# Mutating a minibinder against the toxin RelE

Our target was RelE, the toxin of a bacterial toxin–antitoxin module. The site spanned a strand at its amino terminus and neighbouring helices, where hydrophobic side chains lay among charged ones.

Here is the target: MRLEWTCPAINDLKSAGDYVAKDNPGAAKHMAERVWEAVEYLADYPNMGRPGRVAQTRELVISGTPFIAVYWVTGGIVQILRILHHARRWP

And here is our starting binder, 86 residues long: SDGKTIFYLALTGEFDELIEFLEEKGMKKLARLVKKLMKLSPEEAYEEGEREVEEEEDEDLRREMSMITKSIFVFKQEEKEKKKRQ

Folding the sequences together gives this model.
Amino acid sequence: MRLEWTCPAINDLKSAGDYVAKDNPGAAKHMAERVWEAVEYLADYPNMGRPGRVAQTRELVISGTPFIAVYWVTGGIVQILRILHHARRWP
Amino acid sequence: SDGKTIFYLALTGEFDELIEFLEEKGMKKLARLVKKLMKLSPEEAYEEGEREVEEEEDEDLRREMSMITKSIFVFKQEEKEKKKRQ
């Protein structure tokens, strides 16, 4: 299935990575790599995430990080909408 | 993997290093895309990048091009916002 990042999701991850990198650049890199790996898996297993708090979205807990990926599946595309800290209020 | 490296370099805005990596790996289309988009305004880069994505038939290449396009846009928009605050 096709996988597509959105600008908000890219911006979410960039912001989180910048924050972590201030104290630990290596941790920021590993976090980004873990997120990439988890999100790539959704191309093969689009229903792996749980039903999201927003209708028609799904949420995937990203192992080894405090983040979730908010996504949806539409028209044969897995679209990554947000990358959020699991404790963060959203929307 | 090459996908993971491309992702990280695009995410962190290391576009000169990304170009070097892509050329070293023989990924000429992606390297050309990065070089082209980095010369444009944020809005122009997004429009041109998305146009090339729509024309690309290889799904793996389309995915990388789309991620790169959006990463460049986000980077350029952030640089623009920093200038407004200064």

Every structure and binding outcome here was predicted by computation; none was measured.

The binder made contact mainly through two helices. From helix 1, Lys4, Phe7, Tyr8 and Leu11 covered the region around target Leu13 and Trp36, while helix 5 ran along the target's strand toward its Ile10 and Lys14. Each trial mutated the best design so far.

## Trial 1: Phe7 to Tyr, Arg62 to Tyr, Val74 to Phe

Binder Phe7 rested against target Trp5, Leu13 and Trp36. In helix 5, Arg62 lay near target Arg2, and Val74 touched target Cys7, Ile10 and Asn11. With these mutations in place, predicted binding fell sharply. No reliable pose emerged. Enlarging hydrophobic contact residues may have spoiled the fit, but we could not single one out.

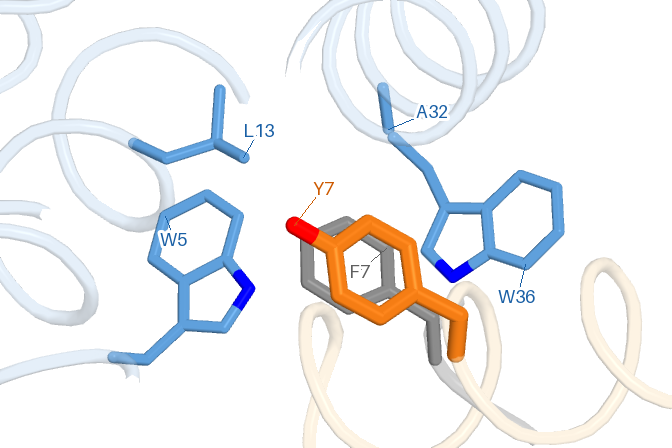
Phe7 to Tyr, overlaid on the earlier pose, with the old side chain gray, the new one orange, and target Trp5, Leu13 and Trp36 blue. Each close-up shows one of several predicted models, with close polar atoms joined by dashes; only those that persist from model to model count as bonds in the text.

## Trial 2: Ser66 to Arg

Ser66, in helix 5, only grazed target Glu4. The outcome of this mutation was a large loss of predicted binding. The binder could not be placed confidently. Although arginine can pair with glutamate, perhaps this spot lacked room for it.

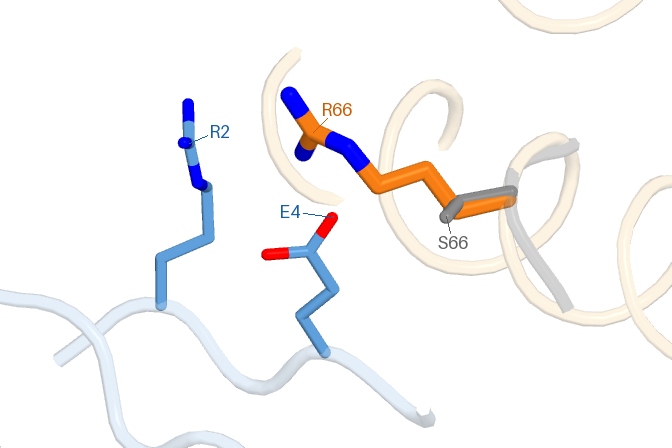
Ser66 to Arg, overlaid on the earlier pose beside target Arg2 and Glu4.

## Trial 3: Ser71 to Leu

Further along that helix, Ser71 brushed target Ile10. Leucine here made a poorer predicted binder than the best design so far. It did pack against Ile10, but binder Tyr46 lost target Cys7, and binder Glu59 lost target Arg2. The longer side chain may have nudged the binder aside.

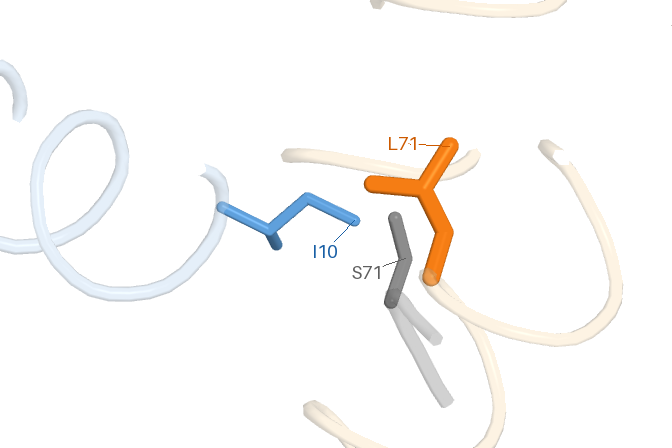
Ser71 to Leu beside target Ile10.

## Trial 4: Arg63 to Gln, Ser66 to Phe, Ser71 to His

Arg63, also in helix 5, touched target Leu3 and formed a salt bridge with target Glu40; the serines skimmed target Glu4 and Ile10. What this variant did to predicted binding was reduce it greatly. The new rings packed against Glu4 and Ile10, but glutamine scarcely reached arginine's partners. The lost bridge, the added bulk or both could have been responsible.

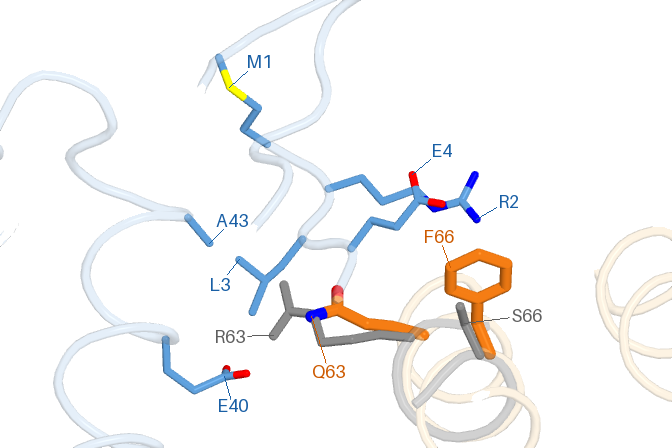
Arg63 to Gln and Ser66 to Phe, with target Leu3, Glu4 and Glu40.

## Trial 5: Lys70 to Leu

Lys70, in helix 5, formed a salt bridge with target Glu4 and lay along target Trp5, Thr6 and Cys7. With leucine in place, computed binding dropped steeply. Leucine touched target Trp5, Thr6 and Ile10, but could not pair with Glu4, an interaction this design may have depended on.

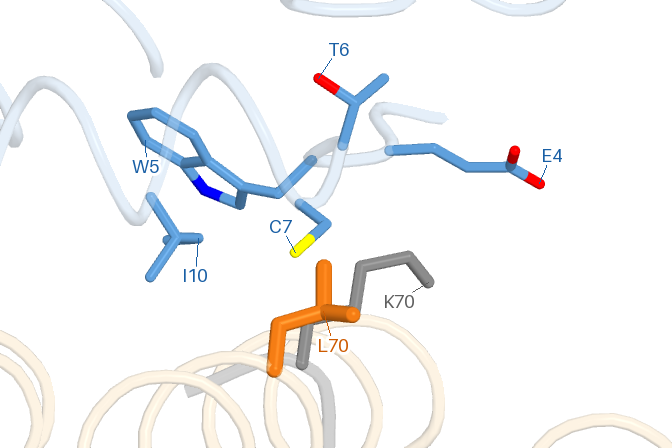
Lys70 to Leu, with target Glu4, Trp5, Thr6 and Ile10.

## Trial 6: Tyr8 to Lys

Over in helix 1, Tyr8 leaned on target Lys29 and Ala32. The result was a large loss of modelled binding, with no dependable pose. Plausibly, a positive charge was a poor substitute for a packing surface beside a target lysine.

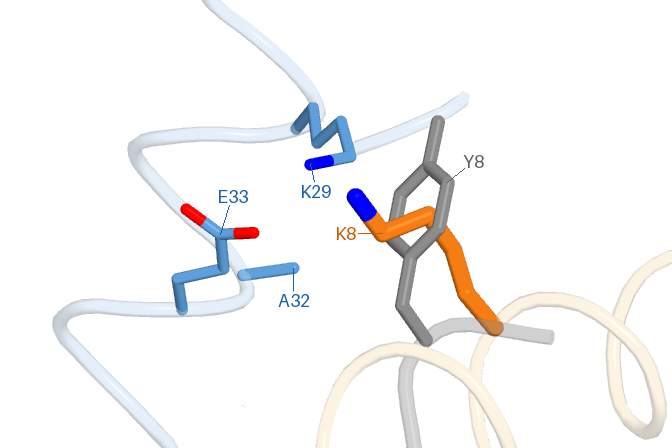
Tyr8 to Lys, overlaid on the earlier pose near target Lys29, Ala32 and Glu33.

## Trial 7: Lys70 to Phe

This put a ring in place of the binder lysine that paired with target Glu4. The prediction was a far poorer binder. Its placement was uncertain, but phenylalanine, like leucine, could not have kept the salt bridge.

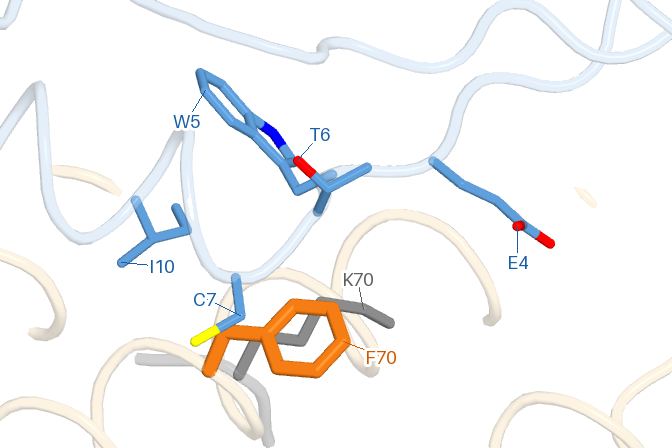
Lys70 to Phe, with target Glu4, Trp5 and Cys7.

## Trial 8: Arg63 to Leu

Here binder Arg63, the partner of target Leu3 and Glu40, changed alone. The effect on predicted binding was to cut it severely. Leucine kept Leu3 and reached target Trp36, but the salt bridge vanished. Hydrophobic contact apparently could not replace that pairing.

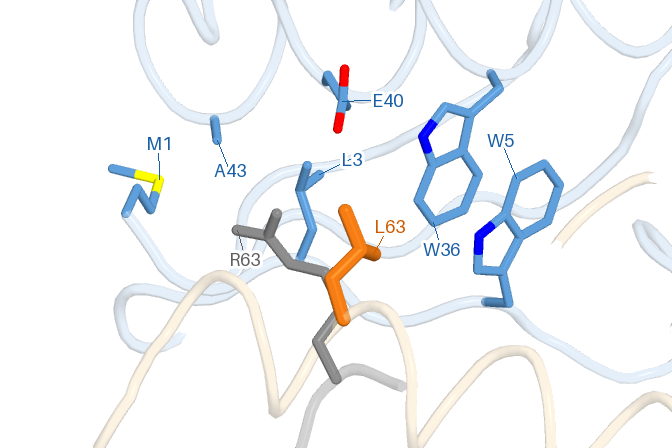
Arg63 to Leu, with target Leu3, Trp36 and Glu40.

## Trial 9: Leu11 to Trp, Lys70 to Trp, Ser71 to Leu

Binder Leu11 sat against target Leu13 and Lys14, while binder Lys70 paired with target Glu4 and Ser71 grazed target Ile10. With all three enlarged, expected binding fell a long way. No convincing complex formed; crowding was one possible cause.

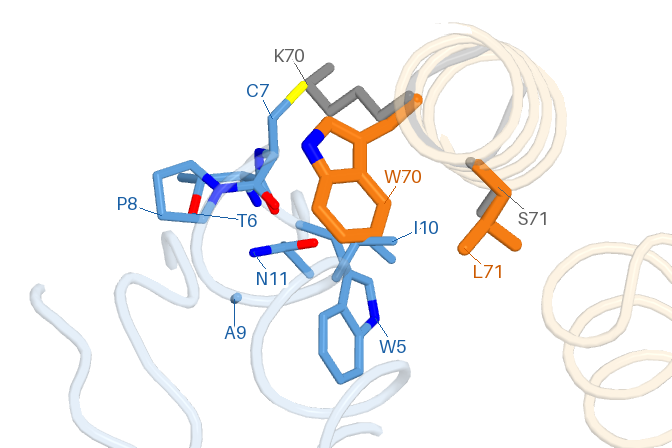
Lys70 to Trp and Ser71 to Leu, overlaid on the earlier pose near target Trp5, Cys7 and Ile10.

## Trial 10: Ser66 to Lys

Recall that binder Ser66 hardly reached target Glu4. The outcome of lysine here was a heavy loss of predicted binding. As with arginine, the pose was unresolved, suggesting that long, positive side chains did not suit this position.

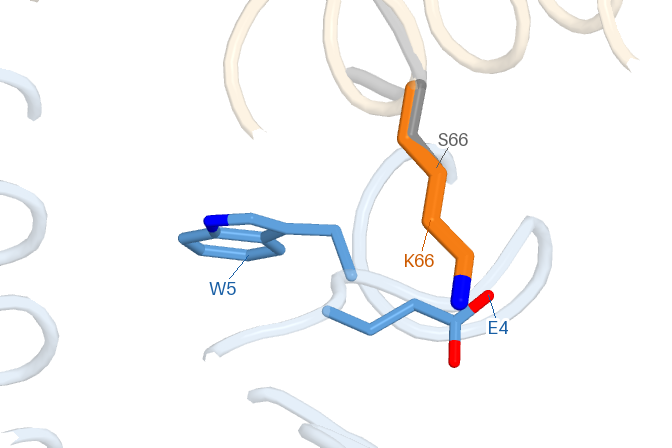
Ser66 to Lys, overlaid on the earlier pose beside target Glu4 and Trp5.

## Trial 11: Ser1 to Tyr, Lys4 to Leu, Tyr8 to Glu

Ser1, at the binder's tip, brushed target Trp36. Binder Lys4 touched target Glu33 and Trp36 and paired with target Glu37; Tyr8 met target Lys29 and Ala32. This combination gave a much poorer predicted binder, without a trustworthy pose. Removing a positive charge and adding a negative one near those glutamates may have hurt.

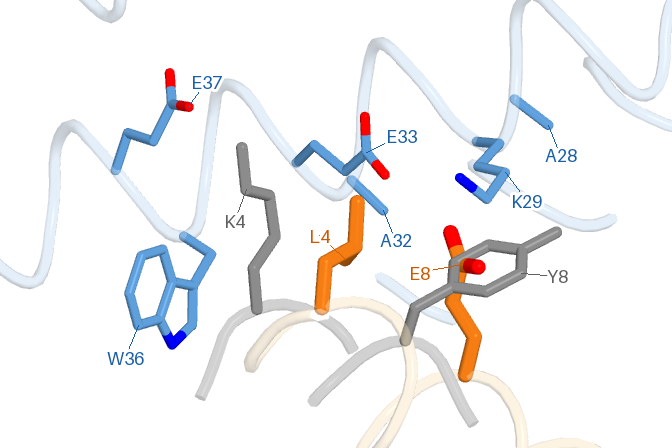
Lys4 to Leu and Tyr8 to Glu, overlaid on the earlier pose near target Glu33, Trp36 and Glu37.

## Trial 12: Lys4 to Ile, Glu59 to Arg, Ser71 to Asp

These binder residues met target Glu37, Arg2 and, faintly, Ile10, respectively. What the variant did to computed binding was lower it drastically. We had no firm pose to read, but each change was suspect: a salt bridge removed, like charges brought together, and a charge placed by a hydrophobic residue.

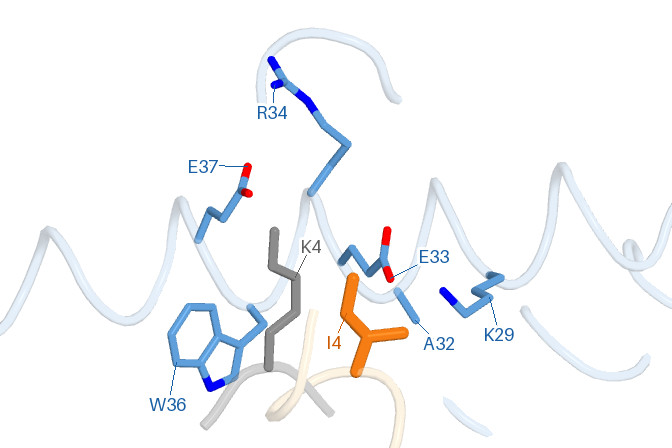
Lys4 to Ile, overlaid on the earlier pose near target Glu33, Trp36 and Glu37.

## Trial 13: Ser71 to Val

We were still on the starting design, with Ser71 just reaching target Ile10. With valine in place, predicted binding rose, and this became the best design so far. Valine packed against Ile10. Elsewhere, the backbone of binder Gly3 hydrogen-bonded to target Trp36 and binder Phe7 gained target Ala32 and Val35, although other helix 1 contacts slipped. Being shorter than leucine, valine probably filled the gap more comfortably.

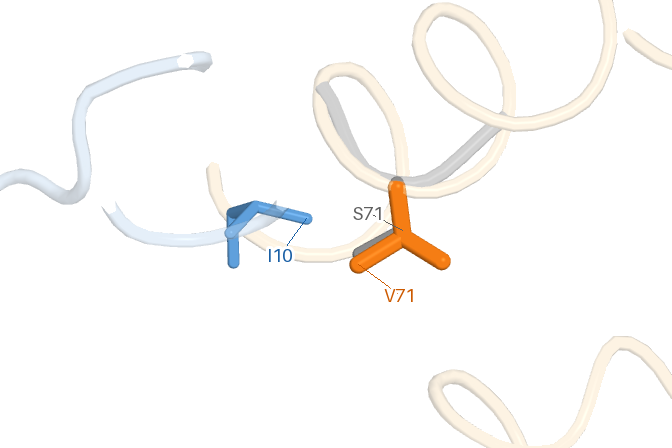
Ser71 to Val beside target Ile10.

## Trial 14: Tyr8 to Leu, Leu61 to Val, Phe75 to Val

Binder Tyr8 now touched target Lys29. In helix 5, Leu61 had no steady partner, and Phe75 lay against target Lys14. The outcome was a gain in predicted binding, and all three mutations were carried forward.

Leu8 settled on target Ala32 and Glu33, Val75 kept Lys14, and Val61 still lacked a steady contact. Binder Leu11 regained target Lys14, and binder Lys70 hydrogen-bonded to the backbone of target Trp5, while the Gly3 bond disappeared. Smaller hydrophobic residues may have seated the helices better, though no single mutation could take the credit.

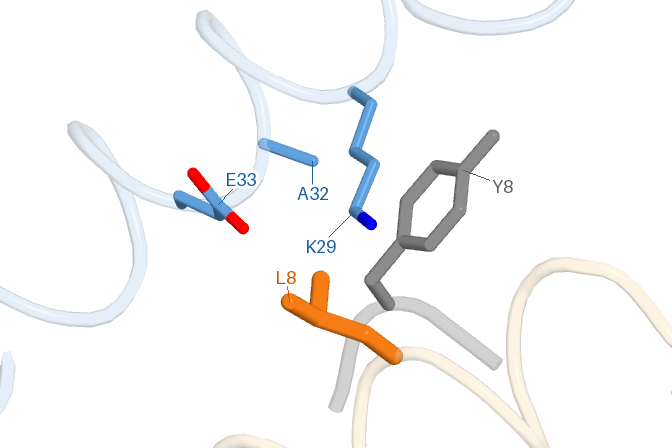
Tyr8 to Leu, with target Lys29, Ala32 and Glu33.

## Trial 15: Ser41 to Asn, Lys70 to Leu, Glu78 to Ser

Ser41, in a binder loop, made no lasting contact. Lys70 held the target's Trp5 backbone and Cys7, and Glu78, in helix 5, grazed target Asn11. This variant was predicted to bind on par with the best design so far, and was not kept.

Leu70 only skimmed the target, while Ser78 touched target Lys14. Why was leucine tolerated this time? Perhaps because Lys70 no longer had a salt bridge to lose, though the accompanying mutations might have compensated.

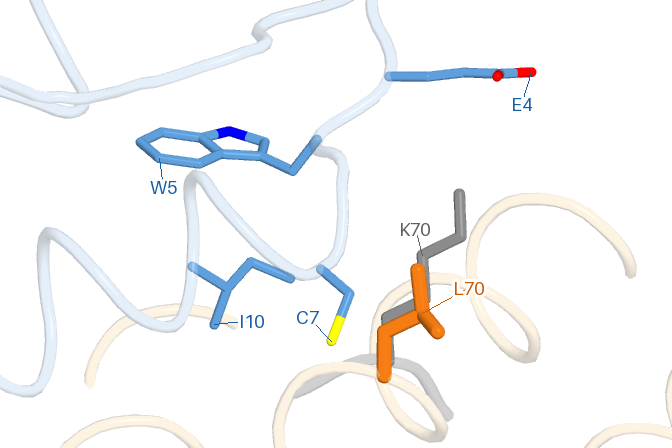
Lys70 to Leu, with target Trp5, Cys7 and Ile10.

## Trial 16: Phe7 to Val, Leu11 to Val, Glu59 to Ser

Between them, binder Phe7 and Leu11 covered target Trp5, Leu13, Lys14 and Trp36, and binder Glu59 now formed a salt bridge with target Arg2. What these mutations did to modelled binding was weaken it greatly. No clear pose remained, possibly because packing and charge pairing were stripped away together.

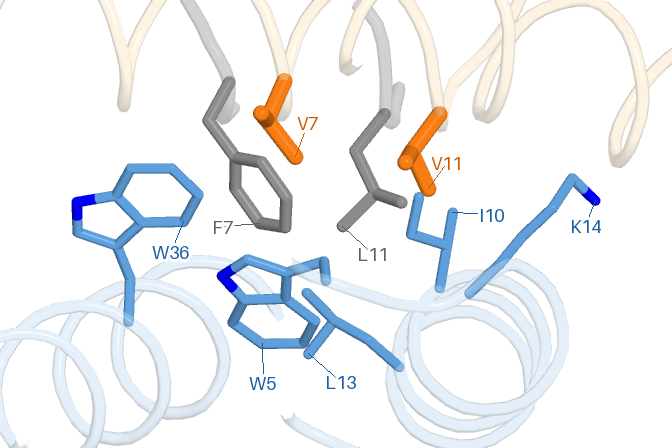
Phe7 to Val and Leu11 to Val, with target Trp5, Leu13, Lys14 and Trp36.

## Trial 17: Glu50 to Met

Glu50, in binder helix 4, had no stable contact with the target. With methionine in place, predicted binding stayed level, so glutamate remained. Methionine found no partner either, which probably explained the result.

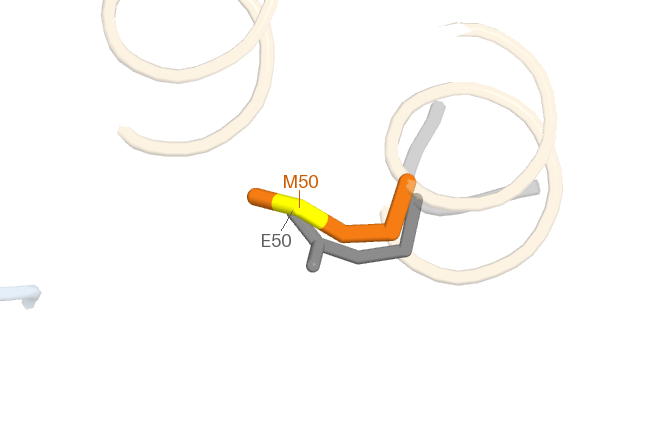
Glu50 to Met, with no target residue near enough to draw.

## What RelE wanted from a binder

The overall best came from trial 14, carrying Tyr8 to Leu, Leu61 to Val, Ser71 to Val and Phe75 to Val. It was predicted to bind far better than the start, with a confidently modelled interface.

Here is its sequence: SDGKTIFLLALTGEFDELIEFLEEKGMKKLARLVKKLMKLSPEEAYEEGEREVEEEEDEDVRREMSMITKVIFVVKQEEKEKKKRQ

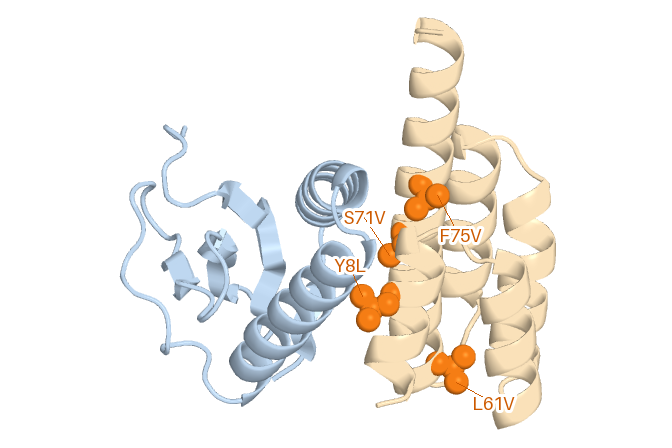
The final complex, with the target pale blue, the binder pale orange, and side chains changed from the start as orange spheres.

So what did the predictions favor? At the centre, hydrophobic packing: binder Phe7 against target Trp5, Leu13 and Trp36, flanked by binder Leu8 and Leu11. On helix 5, compact Val71 met target Ile10, Phe73 and Val74 covered target Cys7, and Val75 met target Lys14.

At the edges, they favored complementary charges: binder Lys4 with target Glu37, and binder Glu59 with target Arg2. Binder Arg63 and Lys70 mattered in the starting design, though their salt bridges were absent from the final one.

They disfavored long, positive residues at binder position 66, charge at 8, side chains larger than valine at 71, and trimming 7, 11 and 59 together. Overall, the predictions favored modestly sized hydrophobic replacements over added bulk, or over trading an existing salt bridge for packing.